Interviewer: The target is a DUF4268 domain-containing protein from Flavobacteriales.

Target sequence: MFSKEEKRELNIEFWNGFKQYMKSYKSSGLPRLNWLSYPTNLKHTYLRLHCDDKYCALFYDVQFKDKEIKALFWEQLQELKPLFTKQESFSSKWHQDFETEDGLHISRIEWVSHEWSLSRKKDWRKIYRFLKDRLIEFDAVYQEYKEILINLIK

Starting minibinder: KIVLDQNEQQDALAEAKDALDDAEDAVEELGYEPGYAAKVEAALREKLSIYFPQEDIDYHFENR

Designer: All structures and mutation effects here are computed predictions, not measurements.

Interviewer: Is this binder improved by N63F?

Designer: It appears not; predicted binding worsens sharply. The binder's loop residue N63 rests against target P39 and hydrogen-bonds through its backbone to target N41. Phenylalanine keeps only the P39 contact, and binder V3, Q10 and K17 lose hydrogen bonds too. The bulky ring may disturb how the binder sits. The starting design remains the incumbent.

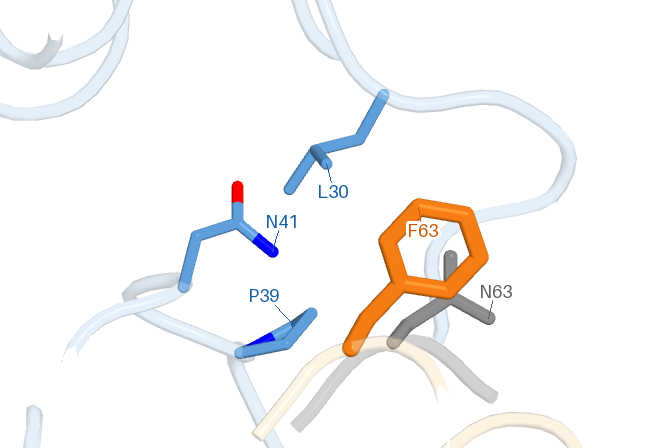
N63F near target L30, P39 and N41, with the old side chain gray, the new one orange and target residues blue. Only one of the repeated predictions is pictured each time, with dashes for its possible hydrogen bonds; the text goes by what most predictions agree on, which may be fewer bonds.

Interviewer: Is A12L an upgrade?

Designer: Yes, a predicted upgrade, and it becomes the incumbent. Neither residue at this position in the binder's first helix makes lasting contact with the target. Elsewhere, binder D5 gains contact with target N11 and binder Y59 with target N34, while binder Q6 and K17 lose hydrogen bonds. Leucine might help the binder's own packing, but the contacts leave the cause open.

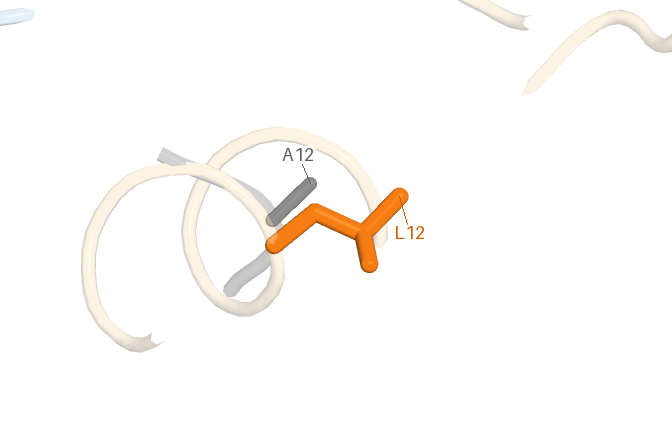
A12L, with no target residue near enough to be drawn.

Interviewer: Is the Q10N variant worth pursuing for binding?

Designer: No, it is predicted to bind far worse. From the first helix, binder Q10 lies against target R48 and hydrogen-bonds to the backbone of target L49. Asparagine gives up both and bonds to the backbone of target L36 instead. Being one carbon shorter, it probably cannot reach the strand that glutamine uses in this design.

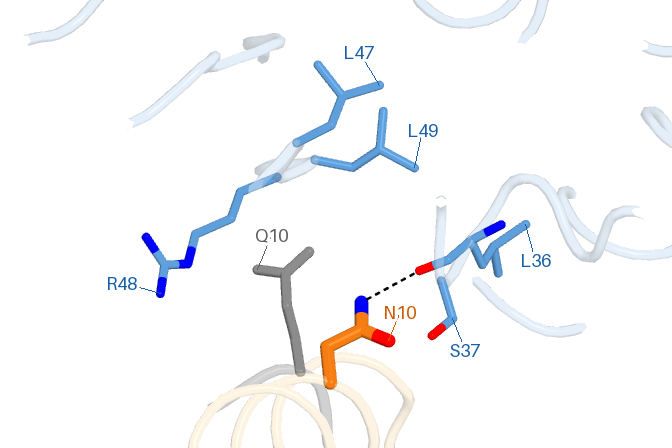
Q10N with target L36, S37, L47, R48 and L49.

Interviewer: Hypothetically, would A14D make this binder worse at binding the target or better?

Designer: Better, by prediction. Binder A14, in the first helix, sits against target Y46. Aspartate preserves that contact and adds a salt bridge to target R48. Pairing these opposite charges seems to outweigh the loss of binder Q10's bond to target L49 and binder E24's contacts with target K43. The incumbent now carries A12L and A14D.

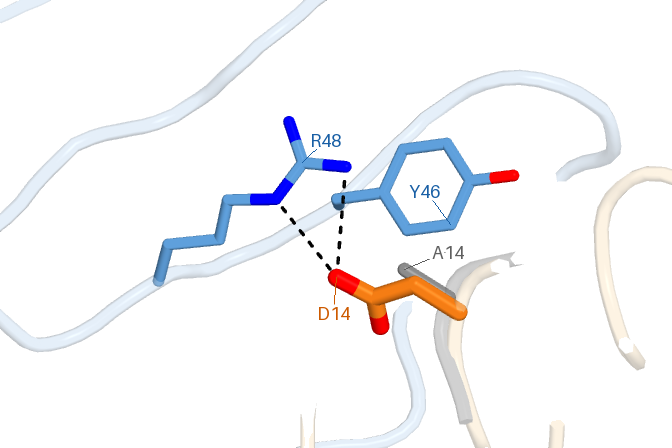
A14D beside target Y46 and R48.

Interviewer: Is the binder improved by N7I?

Designer: It appears not; modelled binding becomes much weaker. Binder N7, early in the first helix, only grazes target N11, and isoleucine only brushes target L49 and H50. Some hydrogen bonds rearrange elsewhere, but the contacts do not account for so large a drop.

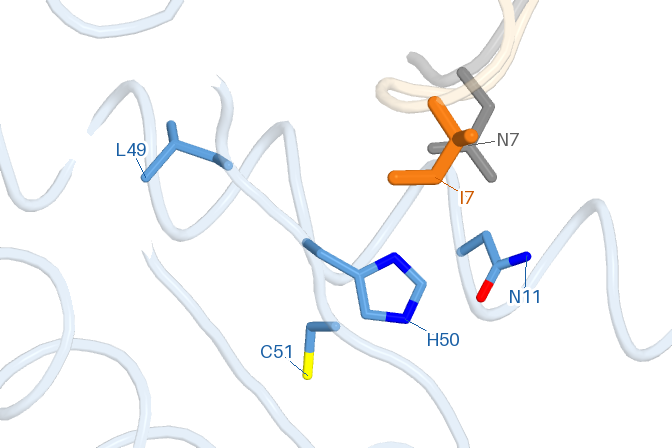
N7I with target N11, L49, H50 and C51.

Interviewer: Is D14T an upgrade?

Designer: No, a predicted downgrade. Threonine still leans on target Y46, but it is neutral and loses the salt bridge to target R48. Binder Q10, K17 and D18 gain hydrogen bonds, apparently without making up for the missing charge. The binder keeps D14.

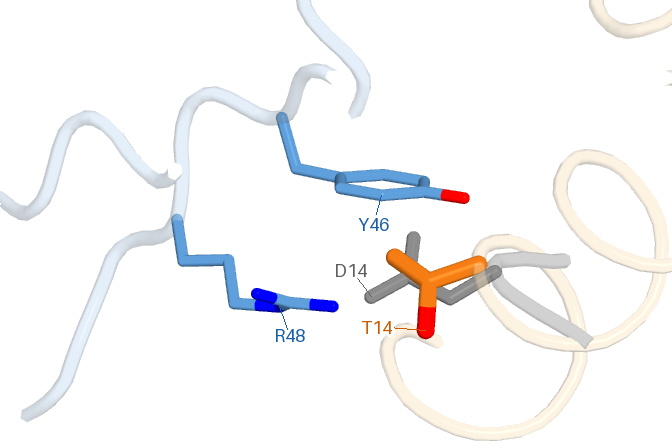
D14T beside target Y46 and R48.

Interviewer: Is the L13P variant worth pursuing?

Designer: No, it is expected to bind far worse. Binder L13 has only a glancing contact with target S37, yet the proline variant cannot be placed reliably on the target, so its contacts are unknown. Proline lacks the backbone hydrogen that a helix needs for its internal bonds, and it plausibly disrupts the first helix, which carries most of the interface.

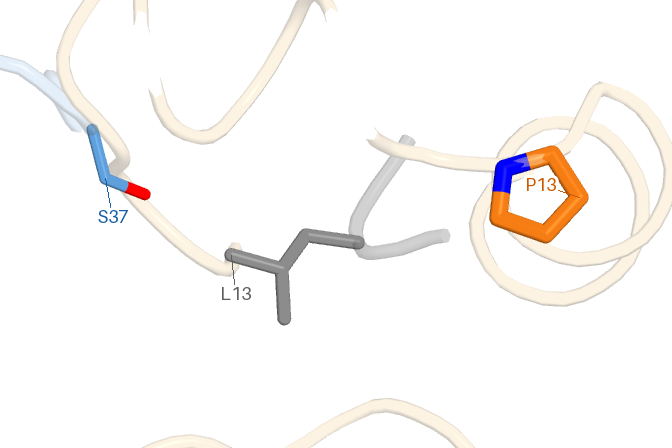
L13P laid onto the earlier design's pose, near target S37.

Interviewer: Would D5A make binding worse or better?

Designer: Much worse, in the prediction. The binder's loop residue D5 forms a salt bridge with target R8 and rests on target N11, whereas alanine hardly reaches either. Binder D18 also loses its bridge to target K65, and binder N63 its bond to target N41. A small, uncharged side chain seems unable to hold this loop against the target's helix.

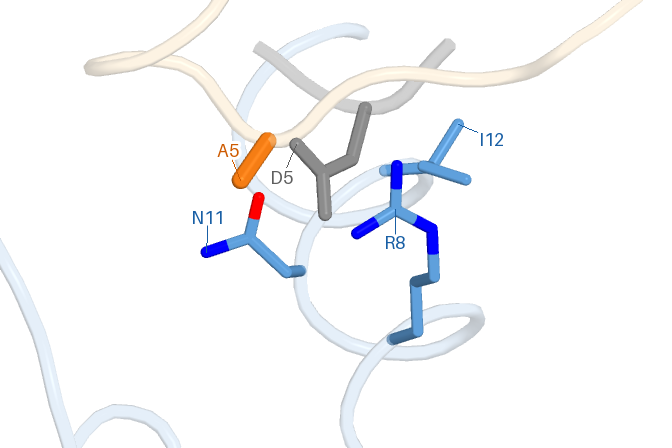
D5A with target R8, N11 and I12.

Interviewer: Is the binder improved by D14N?

Designer: It appears not; computed binding worsens. Asparagine has nearly the shape of aspartate and stays against target Y46, but the salt bridge to target R48 disappears, and hydrogen bonds shift elsewhere. With alanine, threonine and asparagine all trailing aspartate, negative charge is the likely advantage here.

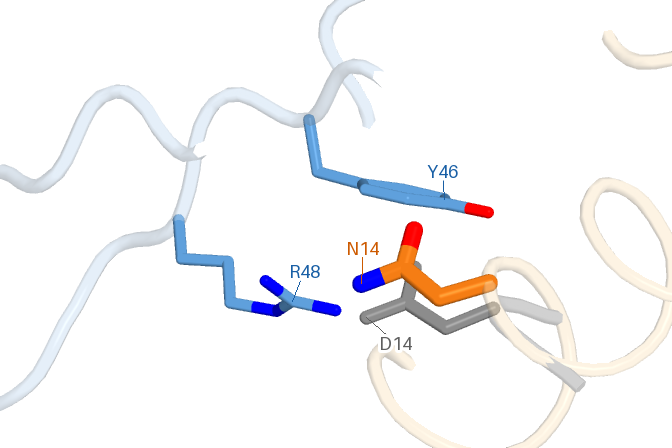
D14N beside target Y46 and R48.

Interviewer: Is Q10N an upgrade now that the binder has D14?

Designer: No, more of a sidegrade in the prediction, so the incumbent stands. Binder Q10 now just skims target L36 and S37. Asparagine hydrogen-bonds to both, while binder V3 and D5 lose contacts and binder Y59 swaps a hydrogen bond. The same mutation is probably less costly at this step because glutamine has already let go of target R48 and L49.

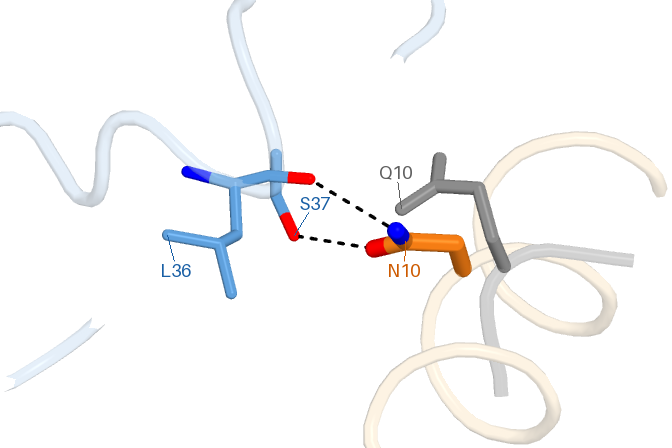
Q10N with target L36 and S37.

Interviewer: Is the D18F variant worth pursuing for binding?

Designer: No, its predicted binding is far poorer. Binder D18, in the first helix, makes a salt bridge with target K65 and bonds through its backbone to target Y46. Phenylalanine trades both for packing against Y46. Binder Q6, D14 and K17 also lose contacts, although binder D21 and Y59 gain some. A nonpolar ring looks like a poor substitute for an acid beside that lysine.

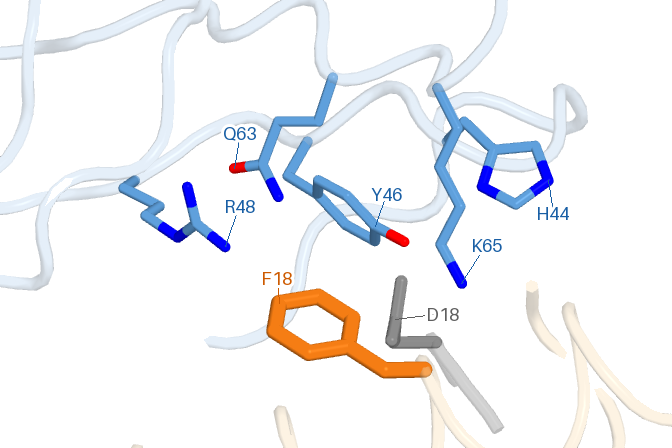
D18F among target H44, Y46, R48, Q63 and K65.

Interviewer: Hypothetically, would N63L make binding worse or better?

Designer: Neither; predicted binding is about the same, and the binder keeps N63. Leucine retains both the contact with target P39 and the bond from its own backbone to target N41. The amide side chain therefore seems dispensable. Leucine may fit where the larger phenylalanine does not, though the two mutations start from different incumbents.

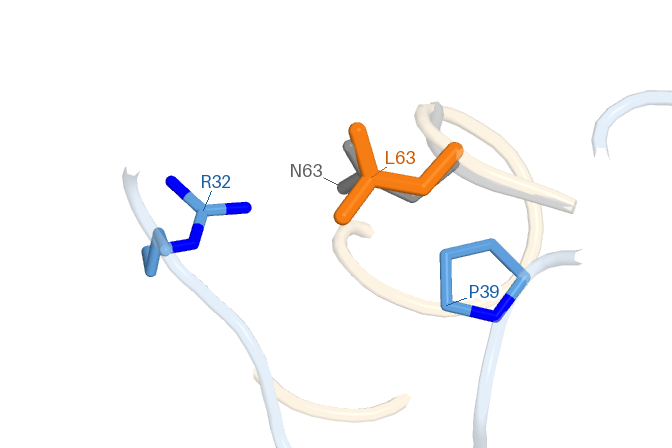
N63L near target R32 and P39.

Interviewer: Is the binder improved by Y59F?

Designer: It appears not; modelled binding weakens. Y59, in the binder's third helix, lies along the target loop at R32, L33 and N34, and hydrogen-bonds to the backbones of R32 and N34. Phenylalanine still touches target R32 and L33 but loses those bonds and the packing against N34. Since it lacks only the hydroxyl, that group probably secures the ring to the loop.

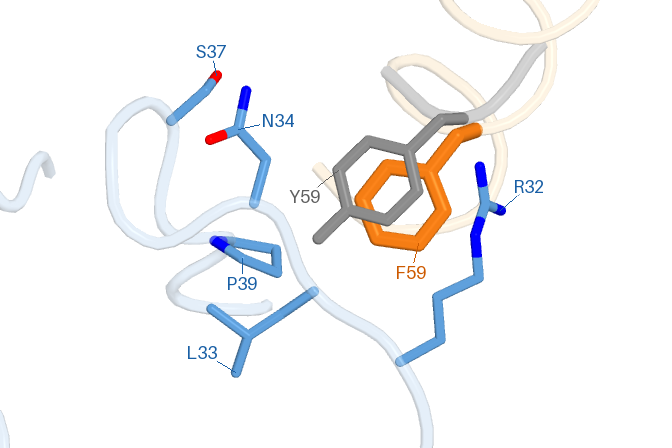
Y59F with target R32, L33, N34, S37 and P39.

Interviewer: Is Q6F an upgrade?

Designer: Yes, it is predicted to be one. Binder Q6, at the start of the first helix, nestles against target W15 and L36 and bonds through its backbone to target N11. Phenylalanine keeps all of that and also reaches target L49. These tryptophan and leucine side chains form a hydrophobic patch, which likely suits a ring better than an amide. Meanwhile, binder Y59 shifts its contacts toward target S37, and binder N63 loses its bond to target N41. Q6F joins A12L and A14D in the incumbent.

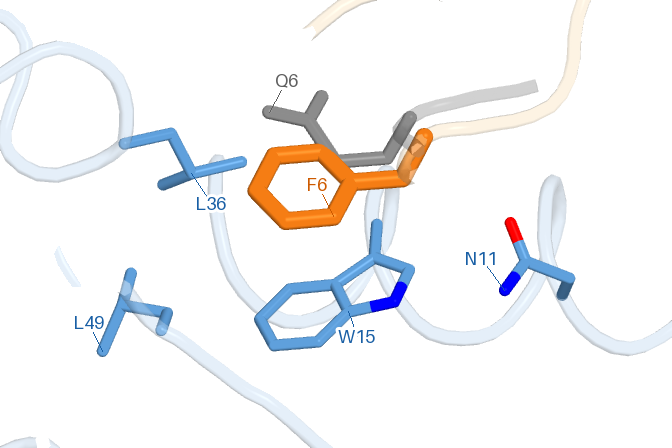
Q6F among target N11, W15, L36 and L49.

Interviewer: Is the D5H variant worth pursuing?

Designer: No, it is expected to bind much worse. In this incumbent, binder D5 rests against target N11 and I12. Histidine stays on N11 and adds a hydrogen bond to it, but loses I12. Aspartate no longer shows a salt bridge to target R8, so a broken bridge cannot be the explanation. Still, alanine and histidine both remove a negative charge near that arginine, which may matter even at longer range.

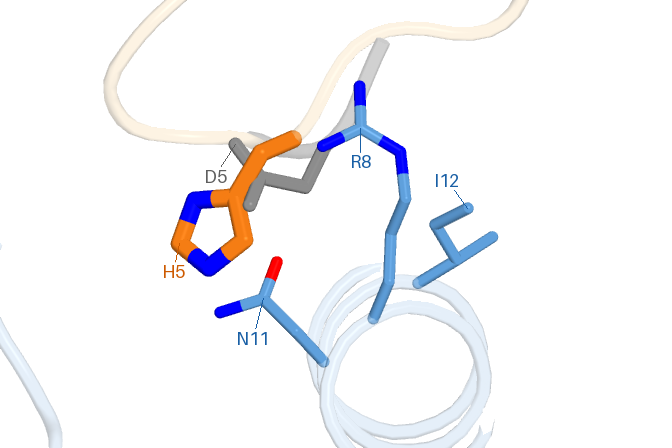
D5H with target R8, N11 and I12.

Interviewer: Would N7L make binding worse or better?

Designer: Far worse, as computed. Leucine has no lasting target contact, losing even asparagine's light touch on target N11. Farther away, binder D18 loses its links to target Y46 and K65, and binder Y59 its packing against target S37, though binder E24 regains a bridge to target K43. As isoleucine also fares badly, the polar asparagine may help shape the start of the helix, but direct contacts do not establish that.

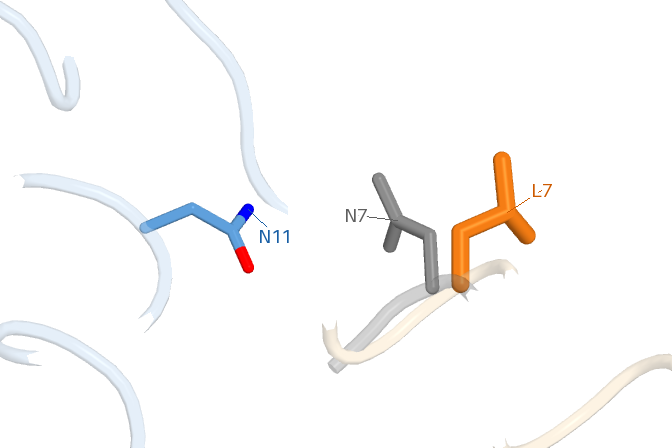
N7L near target N11.

Interviewer: Is the binder improved by F6L?

Designer: It appears not; predicted binding falls steeply. Leucine still meets target W15 and L36, but it loses target L49 and the backbone-mediated bond to target N11. New contacts from binder E55 and Y59 to target R32 do not rescue it. Hydrophobicity alone seems insufficient, and the patch probably needs the ring's size and shape.

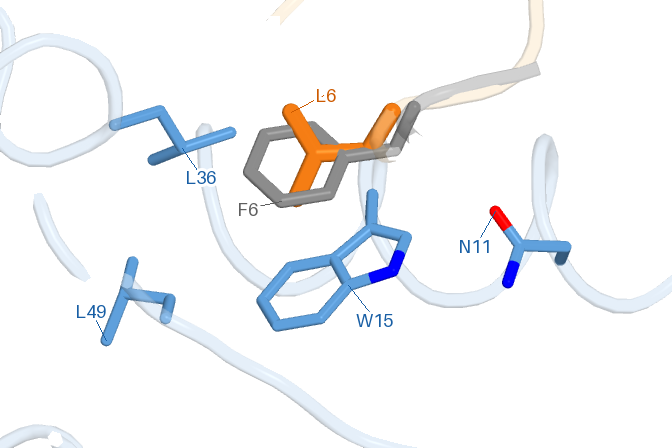
F6L among target N11, W15, L36 and L49.

Interviewer: Is D18V an upgrade?

Designer: No, a large predicted downgrade. Like phenylalanine at this position, valine touches target Y46 but forfeits the hydrogen bond to it and the salt bridge to target K65. Binder F6, D14 and K17 lose contacts as well. Similar results from a small and a large nonpolar residue suggest that the trouble is the missing acid.

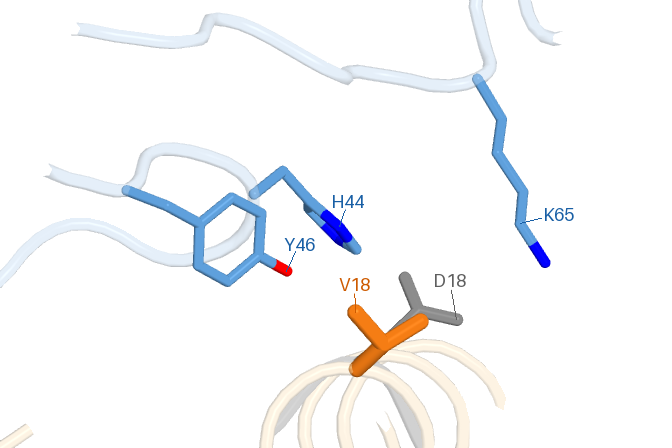
D18V with target H44, Y46 and K65.

Interviewer: Which design comes out best overall?

Designer: The one carrying Q6F, A12L and A14D. It is predicted to bind far better than the start, and its interface is modelled with confidence.

Final sequence: KIVLDFNEQQDLLDEAKDALDDAEDAVEELGYEPGYAAKVEAALREKLSIYFPQEDIDYHFENR

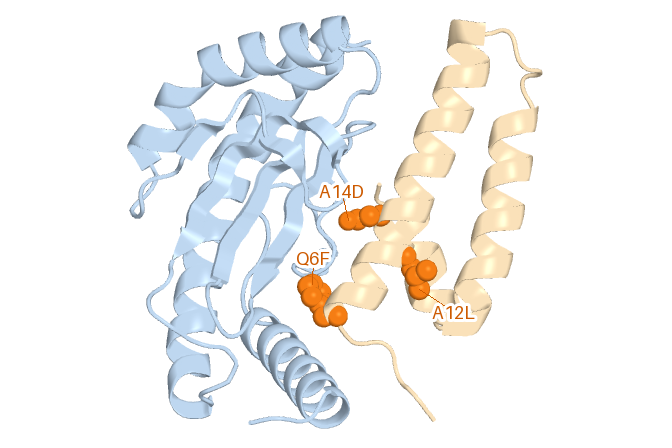
The final complex, with the target pale blue, the binder pale orange and the side chains from Q6F, A12L and A14D as orange spheres.

Interviewer: What does this target want from a binder?

Designer: The predictions favor a helix with an aromatic anchor at one end and an acidic face along its length. The anchor is binder F6, against target W15, L36 and L49, where it outperforms glutamine and leucine. On the acidic face, binder D14 pairs with target R48 and binder D18 with target K65, and every neutral alternative tried at either position does worse. Binder K17, D21, D22, D25 and E28 extend the interface across target L42, K43, H44, Y46 and K65, though no step tests them.

Outside that helix, the predictions favor aspartate at binder position 5, near target R8 and N11, and tyrosine at 59, whose hydroxyl can bond to the target's loop backbone. Leucine is preferred to alanine at binder position 12 despite having no lasting target contact, and the need for glutamine at 10 depends on the surrounding design.

They argue against removing the binder's acids at 5, 14 or 18, putting proline into the main helix, or placing a bulky ring at 63. They also disfavor replacing binder N7 with leucine or isoleucine, even though it scarcely meets the target.